# Shaping a nanobody interface against riboflavin kinase

The target, a riboflavin kinase from the Microgenomates group, presents a site where nonpolar side chains on a helix and neighboring strands lie among lysines and acidic loop residues. The chemical problem is to cover nonpolar surface without stripping water from polar groups that then find no partner.

Target sequence: MINRWFREKVVKGDGSGKKIGFPTLNLDKQKLEGKIKEGIYACLVRYKKKVYPGVLFYGPRLVKRESHNVLEIYVIDFDKNIYGRKIEYKVKNFIRKVKNFKGTKELREEIAKDVAKTLKLLTNTKV

Starting nanobody (VHH) sequence: DVQLVESGGGLVQPGGSLRLSCAASESISDLSLLAWYRQGPGEQRELVAVISRRGLKVYADSVKGRFTISRDNAKNMVYLLMSNLRPEDTAVYYCNRAFNEPWGQGTQVTVSS

Structure prediction before any mutation:
Amino acid sequence: MINRWFREKVVKGDGSGKKIGFPTLNLDKQKLEGKIKEGIYACLVRYKKKVYPGVLFYGPRLVKRESHNVLEIYVIDFDKNIYGRKIEYKVKNFIRKVKNFKGTKELREEIAKDVAKTLKLLTNTKV
Amino acid sequence: DVQLVESGGGLVQPGGSLRLSCAASESISDLSLLAWYRQGPGEQRELVAVISRRGLKVYADSVKGRFTISRDNAKNMVYLLMSNLRPEDTAVYYCNRAFNEPWGQGTQVTVSS
Repeated sequence: MINRWFREKVVKGDGSGKKIGFPTLNLDKQKLEGKIKEGIYACLVRYKKKVYPGVLFYGPRLVKRESHNVLEIYVIDFDKNIYGRKIEYKVKNFIRKVKNFKGTKELREEIAKDVAKTLKLLTNTKV
Repeated sequence: DVQLVESGGGLVQPGGSLRLSCAASESISDLSLLAWYRQGPGEQRELVAVISRRGLKVYADSVKGRFTISRDNAKNMVYLLMSNLRPEDTAVYYCNRAFNEPWGQGTQVTVSS
């Protein structure tokens, strides 16, 4: 697992995460490509000197039938609109493989489990 | 830096209850994660429960259904309500915020006949 802060500008996504209650920051994947496998990860996010837990998605959006990998982070307890601003993130623990879901309910339930796992994994994490 | 001071520990019989309190030196309303940990004799410190700013709660499997974490932002307090206590719950209990290195003194909980 890589152990460094990456700095990336938040870009526009399609808003899908917001519609299911988990708004995400969309980030350029190039610095991460080839360094981690596709999956869901616990991560740290730093913005304006505050650190937040996050759930990082790296992989294809199977629900949207996309083949290209994207990089998205759901930042827990974070509801600011920061398009065009920069954040830092650090990848921590692998949680699970990317999955396809039959519907929105199943997707929300799995993301909620990802959030719970993230909180448990990050409680003793050094920044 | 926020200082967190634990209290409310003591000696209790198996099956008993205690409520631990954690007093913060500053407002906790903006703190993301607040957690209770415990360390038994000769053991590593382990997570017991965590609560997010918006009230999401996660528990260690060993305490699920018996312990409840809560936060009272108005009083700058974090609580751990412990019920149906067992001898294996004997430990020093610590309250801390996530990503914070300094640990307080903790509060001793002893569950014994």

All structures and binding outcomes here come from prediction, not measurement. Numbering is sequential along each chain and follows no antibody scheme.

In the starting model, the binder's CDR1 and CDR3 loops meet around target P53, while CDR2 reaches target D77, D79 and the helix bearing L119. Binder framework residues Y37 and L47 rest on target T123. Each mutant of the binder is made from, and compared with, the best design so far, called the reference.

## Mutant 1

The substitutions are V to S at position 50 and R to Y at position 53. Binder V50 rests on target T123, while binder R53 lies against target D77 and forms backbone-mediated hydrogen bonds with it.

Given these changes, the mutant is expected to fall far short of the reference in binding. No reliable binding arrangement emerges, so the loss cannot be traced to either position.

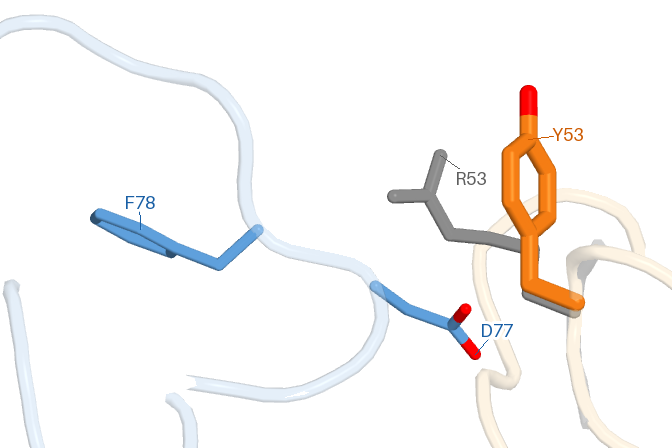
R to Y at position 53, overlaid on the reference pose, with the old side chain gray, the new one orange and target D77 and F78 blue. The close-ups each come from a single predicted structure, whose polar contacts are dashed; the text goes by what most predictions agree on, which may be fewer bonds.

## Mutant 2

This mutant combines L to P at position 33 with R to K at position 54. Binder L33 contacts target P53 and L119; binder R54 touches target D77 and forms a salt bridge with D79.

Our model suggests that the pair has little effect on recognition, and the reference stays. Proline keeps leucine's partners, lysine only grazes target D77, and binder F99 loses target V127. The salt bridge appears dispensable.

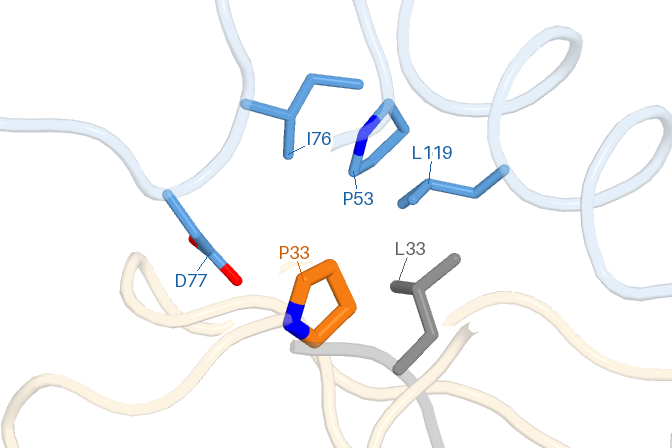
L to P at position 33, with target P53, I76, D77 and L119.

## Mutant 3

The changes are V to S at position 50, R to M at position 53 and R to I at position 54. The valine meets target T123, and the arginines together cover target D77 and D79.

The mutant shows poorer predicted binding and is set aside. Its placement is uncertain. Putting nonpolar residues beside an acidic loop may be costly, although the serine could equally be responsible.

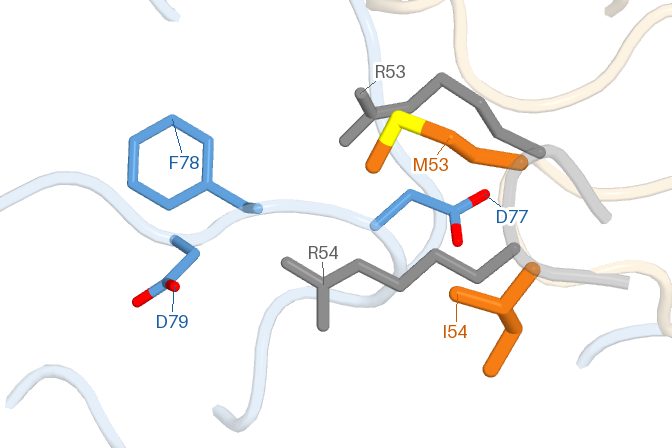
R to M at position 53 and R to I at position 54, with target D77, F78 and D79.

## Mutant 4

Here S to P at position 29 joins S to A at position 52 and L to I at position 56. Binder S29 has no persistent contact, S52 brushes target D77, and binder L56 leans on target L119.

The substitutions likely make a looser binder, according to the model, and are dropped. The binder shifts: alanine has no steady partner, isoleucine only grazes target A112, and binder R53 loses packing and a hydrogen bond at target D77. Isoleucine's branching near the backbone may suit the helix less well.

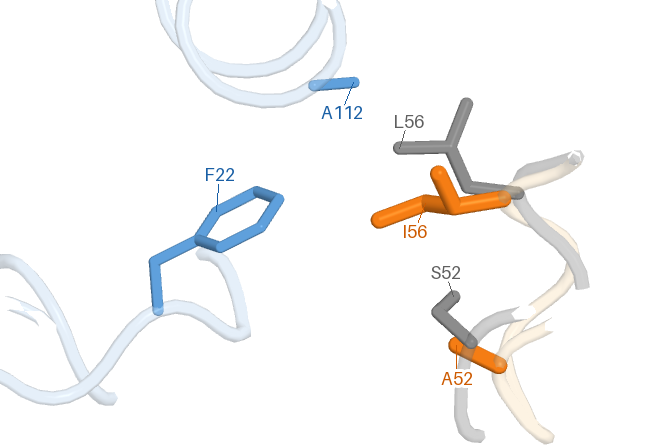
L to I at position 56 and S to A at position 52, with target F22 and A112 and the old binder overlaid on the new pose.

## Mutant 5

The substitutions are R to Y at position 54 and Y to W at position 59. Binder R54 pairs with target D79, and the backbone of binder Y59 hydrogen-bonds to target K120.

Given both changes, the mutant is expected to bind less well than the reference. In a shifted pose, the new tyrosine skims target G21 and the tryptophan skims K120. Binder L33 trades target P53 for I76 and D77, while binder Y37 and R53 lose hydrogen bonds. The bulky rings may force this rearrangement.

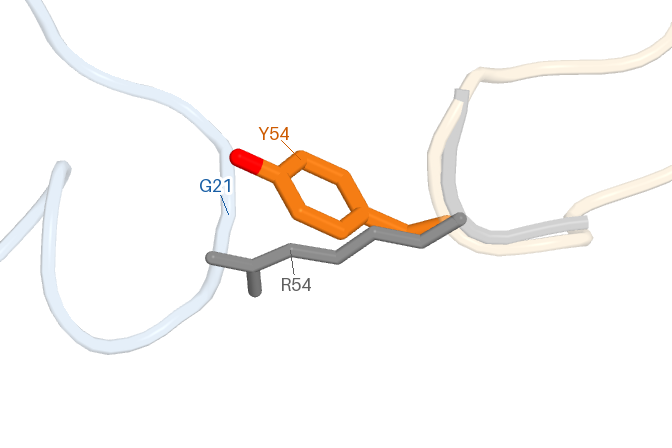
R to Y at position 54, with target G21 and the old binder overlaid on the new pose.

## Mutant 6

This mutant carries L to Y at position 33, V to S at position 50 and F to I at position 99. The leucine touches target P53 and L119, the valine T123, and the phenylalanine L44, V51, P53 and V127.

Our model suggests that the combination hinders recognition, and it yields no dependable pose. Serine at position 50 again accompanies a loss, but is never tested alone.

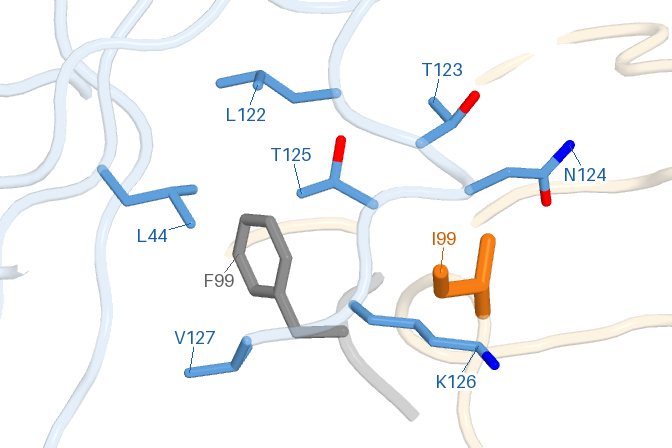
F to I at position 99, overlaid on the reference pose near target L44, L122 and V127.

## Mutant 7

Here S to T at position 52 accompanies R to K at position 54. The serine brushes target D77, while the arginine engages both D77 and D79.

The mutant shows essentially unchanged predicted binding and is not retained. Threonine settles against target D77, but lysine only skims G21 and D77. Binder L33 loses target L119, and binder R53 loses part of its hold on target D77. Gains and losses may cancel.

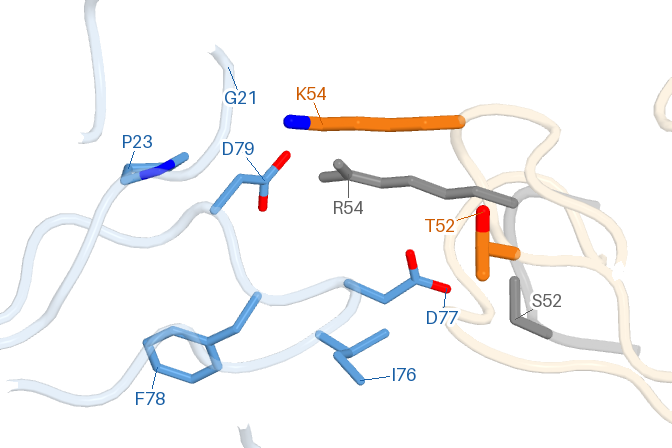
R to K at position 54 and S to T at position 52, near target G21, D77 and D79.

## Mutant 8

The sole substitution is L to P at position 33, where leucine contacts target P53 and L119.

Proline likely makes the modelled binder neither tighter nor looser, so the reference stands. Its ring meets the same partners, suggesting that a compact nonpolar residue suffices here.

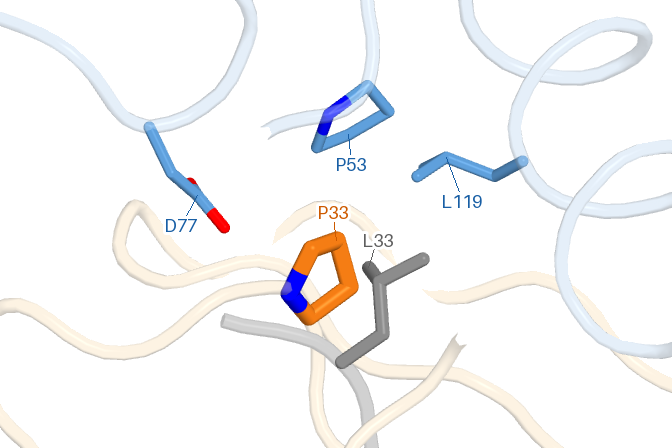
L to P at position 33, with target P53, D77 and L119.

## Mutant 9

The changes are S to N at position 52, R to N at position 53 and V to I at position 58. The serine brushes target D77, the arginine hydrogen-bonds with it, and the valine rests on target A116 and K120.

Given these substitutions, binding is expected to fall short of the reference. The binder moves, leaving both asparagines in faint contact with target D77 and isoleucine just reaching L119. Binder Y37 loses its hydrogen bond to target T123. A weaker hold on both loop and helix may explain the result.

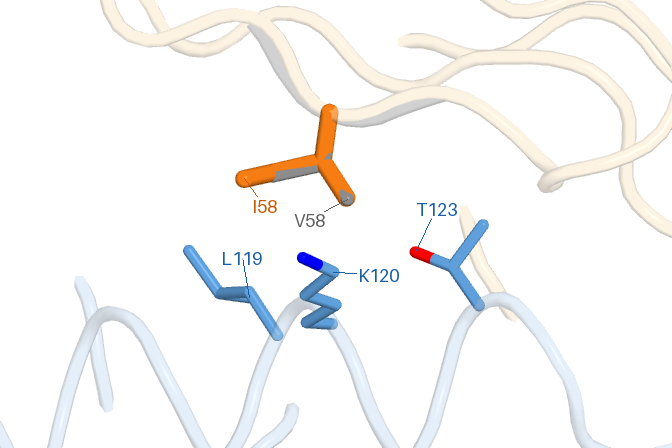
V to I at position 58, with target L119, K120 and T123 and the old binder overlaid on the new pose.

## Mutant 10

This mutant combines R to K at position 53, L to N at position 56 and V to I at position 58. The arginine engages target D77, the leucine L119, and the valine A116 and K120.

Our model suggests that these changes hinder recognition, and it cannot place the binder with confidence. Preserving the charge at position 53 does not rescue the combination, perhaps because polar asparagine poorly matches target L119.

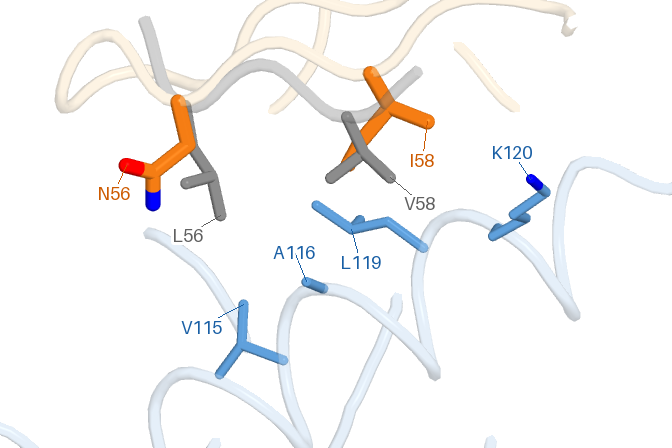
V to I at position 58 and L to N at position 56, with target V115, A116, L119 and K120.

## Mutant 11

The substitutions are S to Y at position 32, V to I at position 58 and F to Y at position 99. The serine grazes target P53 and D77, the valine meets A116 and K120, and the phenylalanine lies among L44, V51, P53 and V127.

The mutant shows poorer computed binding, with no trustworthy pose to explain it. Crowding at position 32 or a buried hydroxyl at 99 is possible, and isoleucine at 58 also recurs from mutants 9 and 10.

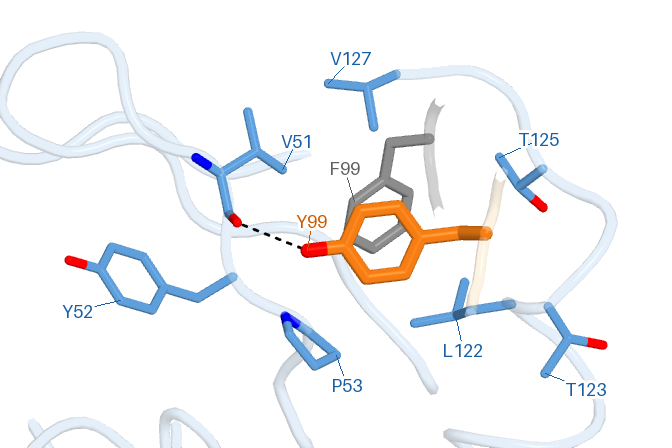
F to Y at position 99, near target V51, P53, L122 and V127.

## Mutant 12

Here S to L at position 29 joins S to T at position 52 and A to F at position 98. Binder S29 has no steady partner, S52 brushes target D77, and binder A98 just reaches target T123.

The set likely makes a tighter binder in the prediction, and this mutant becomes the reference. Phenylalanine spreads across target P53, L119 and L122, threonine meets D77, and leucine finds no lasting contact. As the pose shifts, binder S32 and the L33 backbone engage target D77. Binder Y37 loses its hydrogen bond to target T123, and binder R97 nears the like-charged target K50. Nonpolar burial by the ring is the likeliest benefit, since threonine brings no net gain in mutant 7.

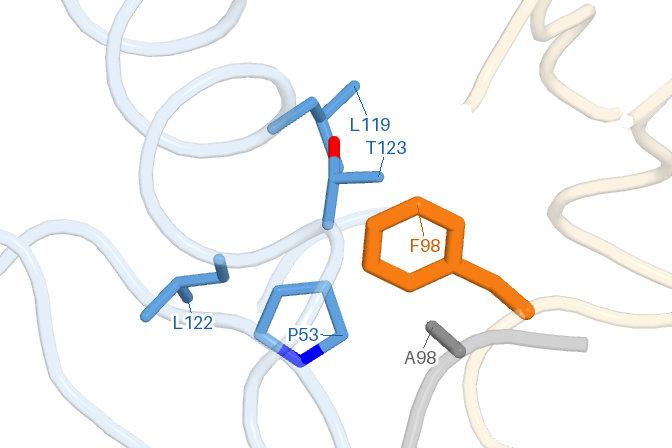
A to F at position 98, with target P53, L119, L122 and T123.

## Mutant 13

The changes are L to P at position 33 and F to L at position 99. Binder L33 now touches target P53, D77 and L119, with a backbone hydrogen bond to D77. Binder F99 contacts target L44, V51, Y52, P53, L122 and V127.

Given this pair, the mutant is expected to surpass the reference in binding, and it takes its place. Proline, which lacks a backbone NH, loses the hydrogen bond but stays against target P53 and D77. The new leucine retains target L44, V51, P53 and V127. Binder N100 gains a hydrogen bond to the target V51 backbone, and binder R97 settles against target K50. A smaller residue at 99 may let CDR3 sit closer, although proline could also contribute in this pose.

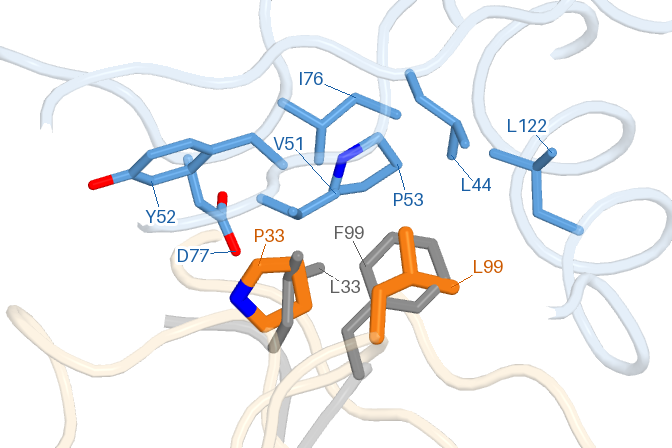
F to L at position 99 and L to P at position 33, near target L44, V51, P53 and D77.

## Mutant 14

The substitution is R to F at position 97, where arginine lies against the similarly charged target K50.

Our model suggests that recognition is about the same, so arginine stays. Phenylalanine contacts target K50 and Y52, and binder S32, V50 and F98 gain contacts, but binder L99 loses target V51. The charge repulsion may be mild, or its relief offset by that loss.

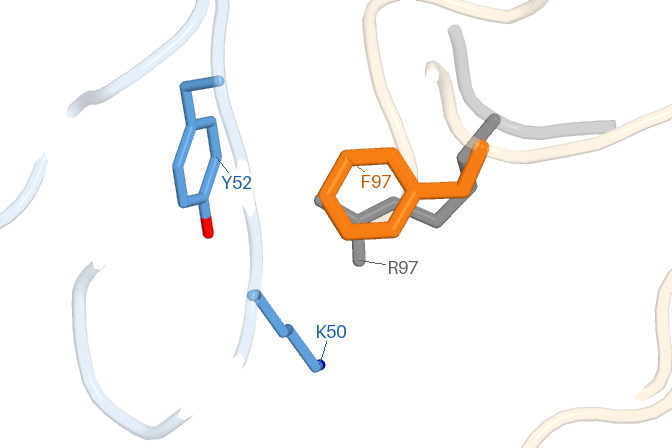
R to F at position 97, with target K50 and Y52.

## Mutant 15

This mutant carries P to F at position 33, R to H at position 54 and R to W at position 97. The proline touches target P53 and D77, binder R54 now hydrogen-bonds to the target G21 backbone, and binder R97 adjoins target K50.

The mutant shows much poorer predicted binding and is discarded. Phenylalanine meets target I76, D77 and L119 but misses P53, histidine has no steady partner, and tryptophan remains on K50. Binder V58 and L99 lose target L119 and V51, respectively. The large rings may disturb neighboring packing, though no single cause is isolated.

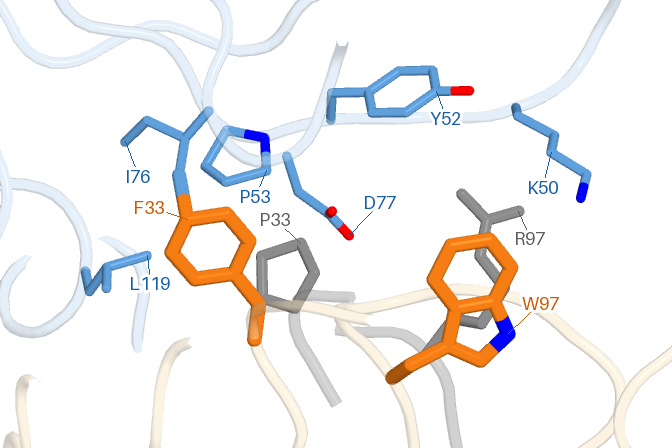
P to F at position 33 and R to W at position 97, near target K50, P53, I76, D77 and L119.

## Mutant 16

The substitution is S to G at position 32, where serine rests against target D77.

Glycine likely makes the modelled binder tighter, and it is carried into the reference. Its backbone hydrogen-bonds to the backbone of target D77. Binder L56 gains target V115, while binder D61 loses a salt bridge to target K120. Having no side chain, glycine probably lets the two main chains approach at a more favorable angle.

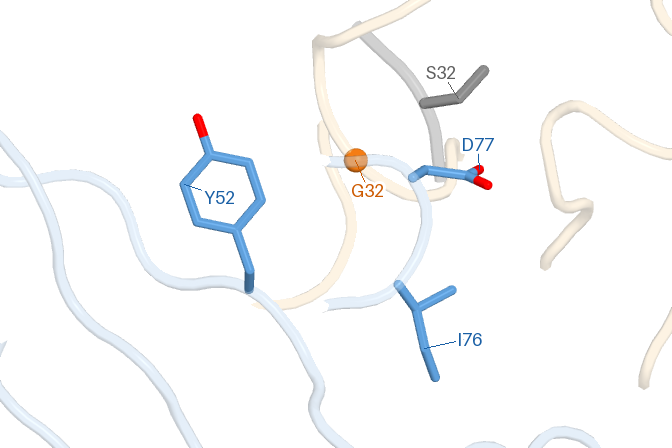
S to G at position 32, with target Y52, I76 and D77.

## Mutant 17

The substitution is F to S at position 98, where the ring covers target P53, L119, L122 and T123.

Given serine here, the mutant is expected to fall far short of the reference in binding. Serine only grazes target V51 and T123, and is presumably too small and polar to cover the patch. This isolated change supports a central role for binder F98.

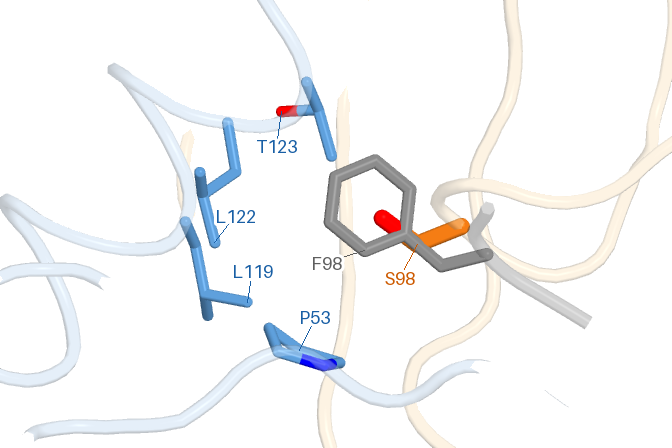
F to S at position 98, with target P53, L119, L122 and T123.

## What the predictions favor

The best design is mutant 16, which has a confidently modelled interface and is predicted to bind far better than the start. It carries L29, G32, P33, T52, F98 and L99.

Final sequence: DVQLVESGGGLVQPGGSLRLSCAASESILDLGPLAWYRQGPGEQRELVAVITRRGLKVYADSVKGRFTISRDNAKNMVYLLMSNLRPEDTAVYYCNRFLNEPWGQGTQVTVSS

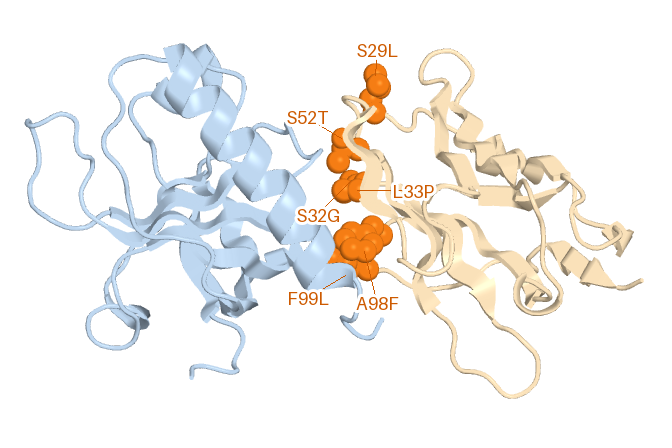
The final complex, with the target pale blue, the binder pale orange and side chains that differ from the start as orange spheres.

The predictions favor a nonpolar center, with a large hydrophobic ring at binder position 98 covering target P53, L119 and L122. Smaller nonpolar residues flank it: proline at 33 and leucine at 99, favored as a pair. Binder L56 and V58 extend the packing along the target helix.

At the rim, the predictions favor hydrogen bonds involving the main chain. Binder G32 and R53 use their backbones to hold target D77, while binder R54 and N100 reach the backbones of target G21 and V51. Charge pairing seems less important, since the early salt bridge to target D79 is expendable and binder position 97 accepts arginine or phenylalanine.

The clearest thing to avoid is a small polar residue at binder position 98. The predictions also disfavor designs with aromatics at 33, serine at 50, isoleucine at 58, or replacements for R53 or L56, although these warnings rest only on combined substitutions.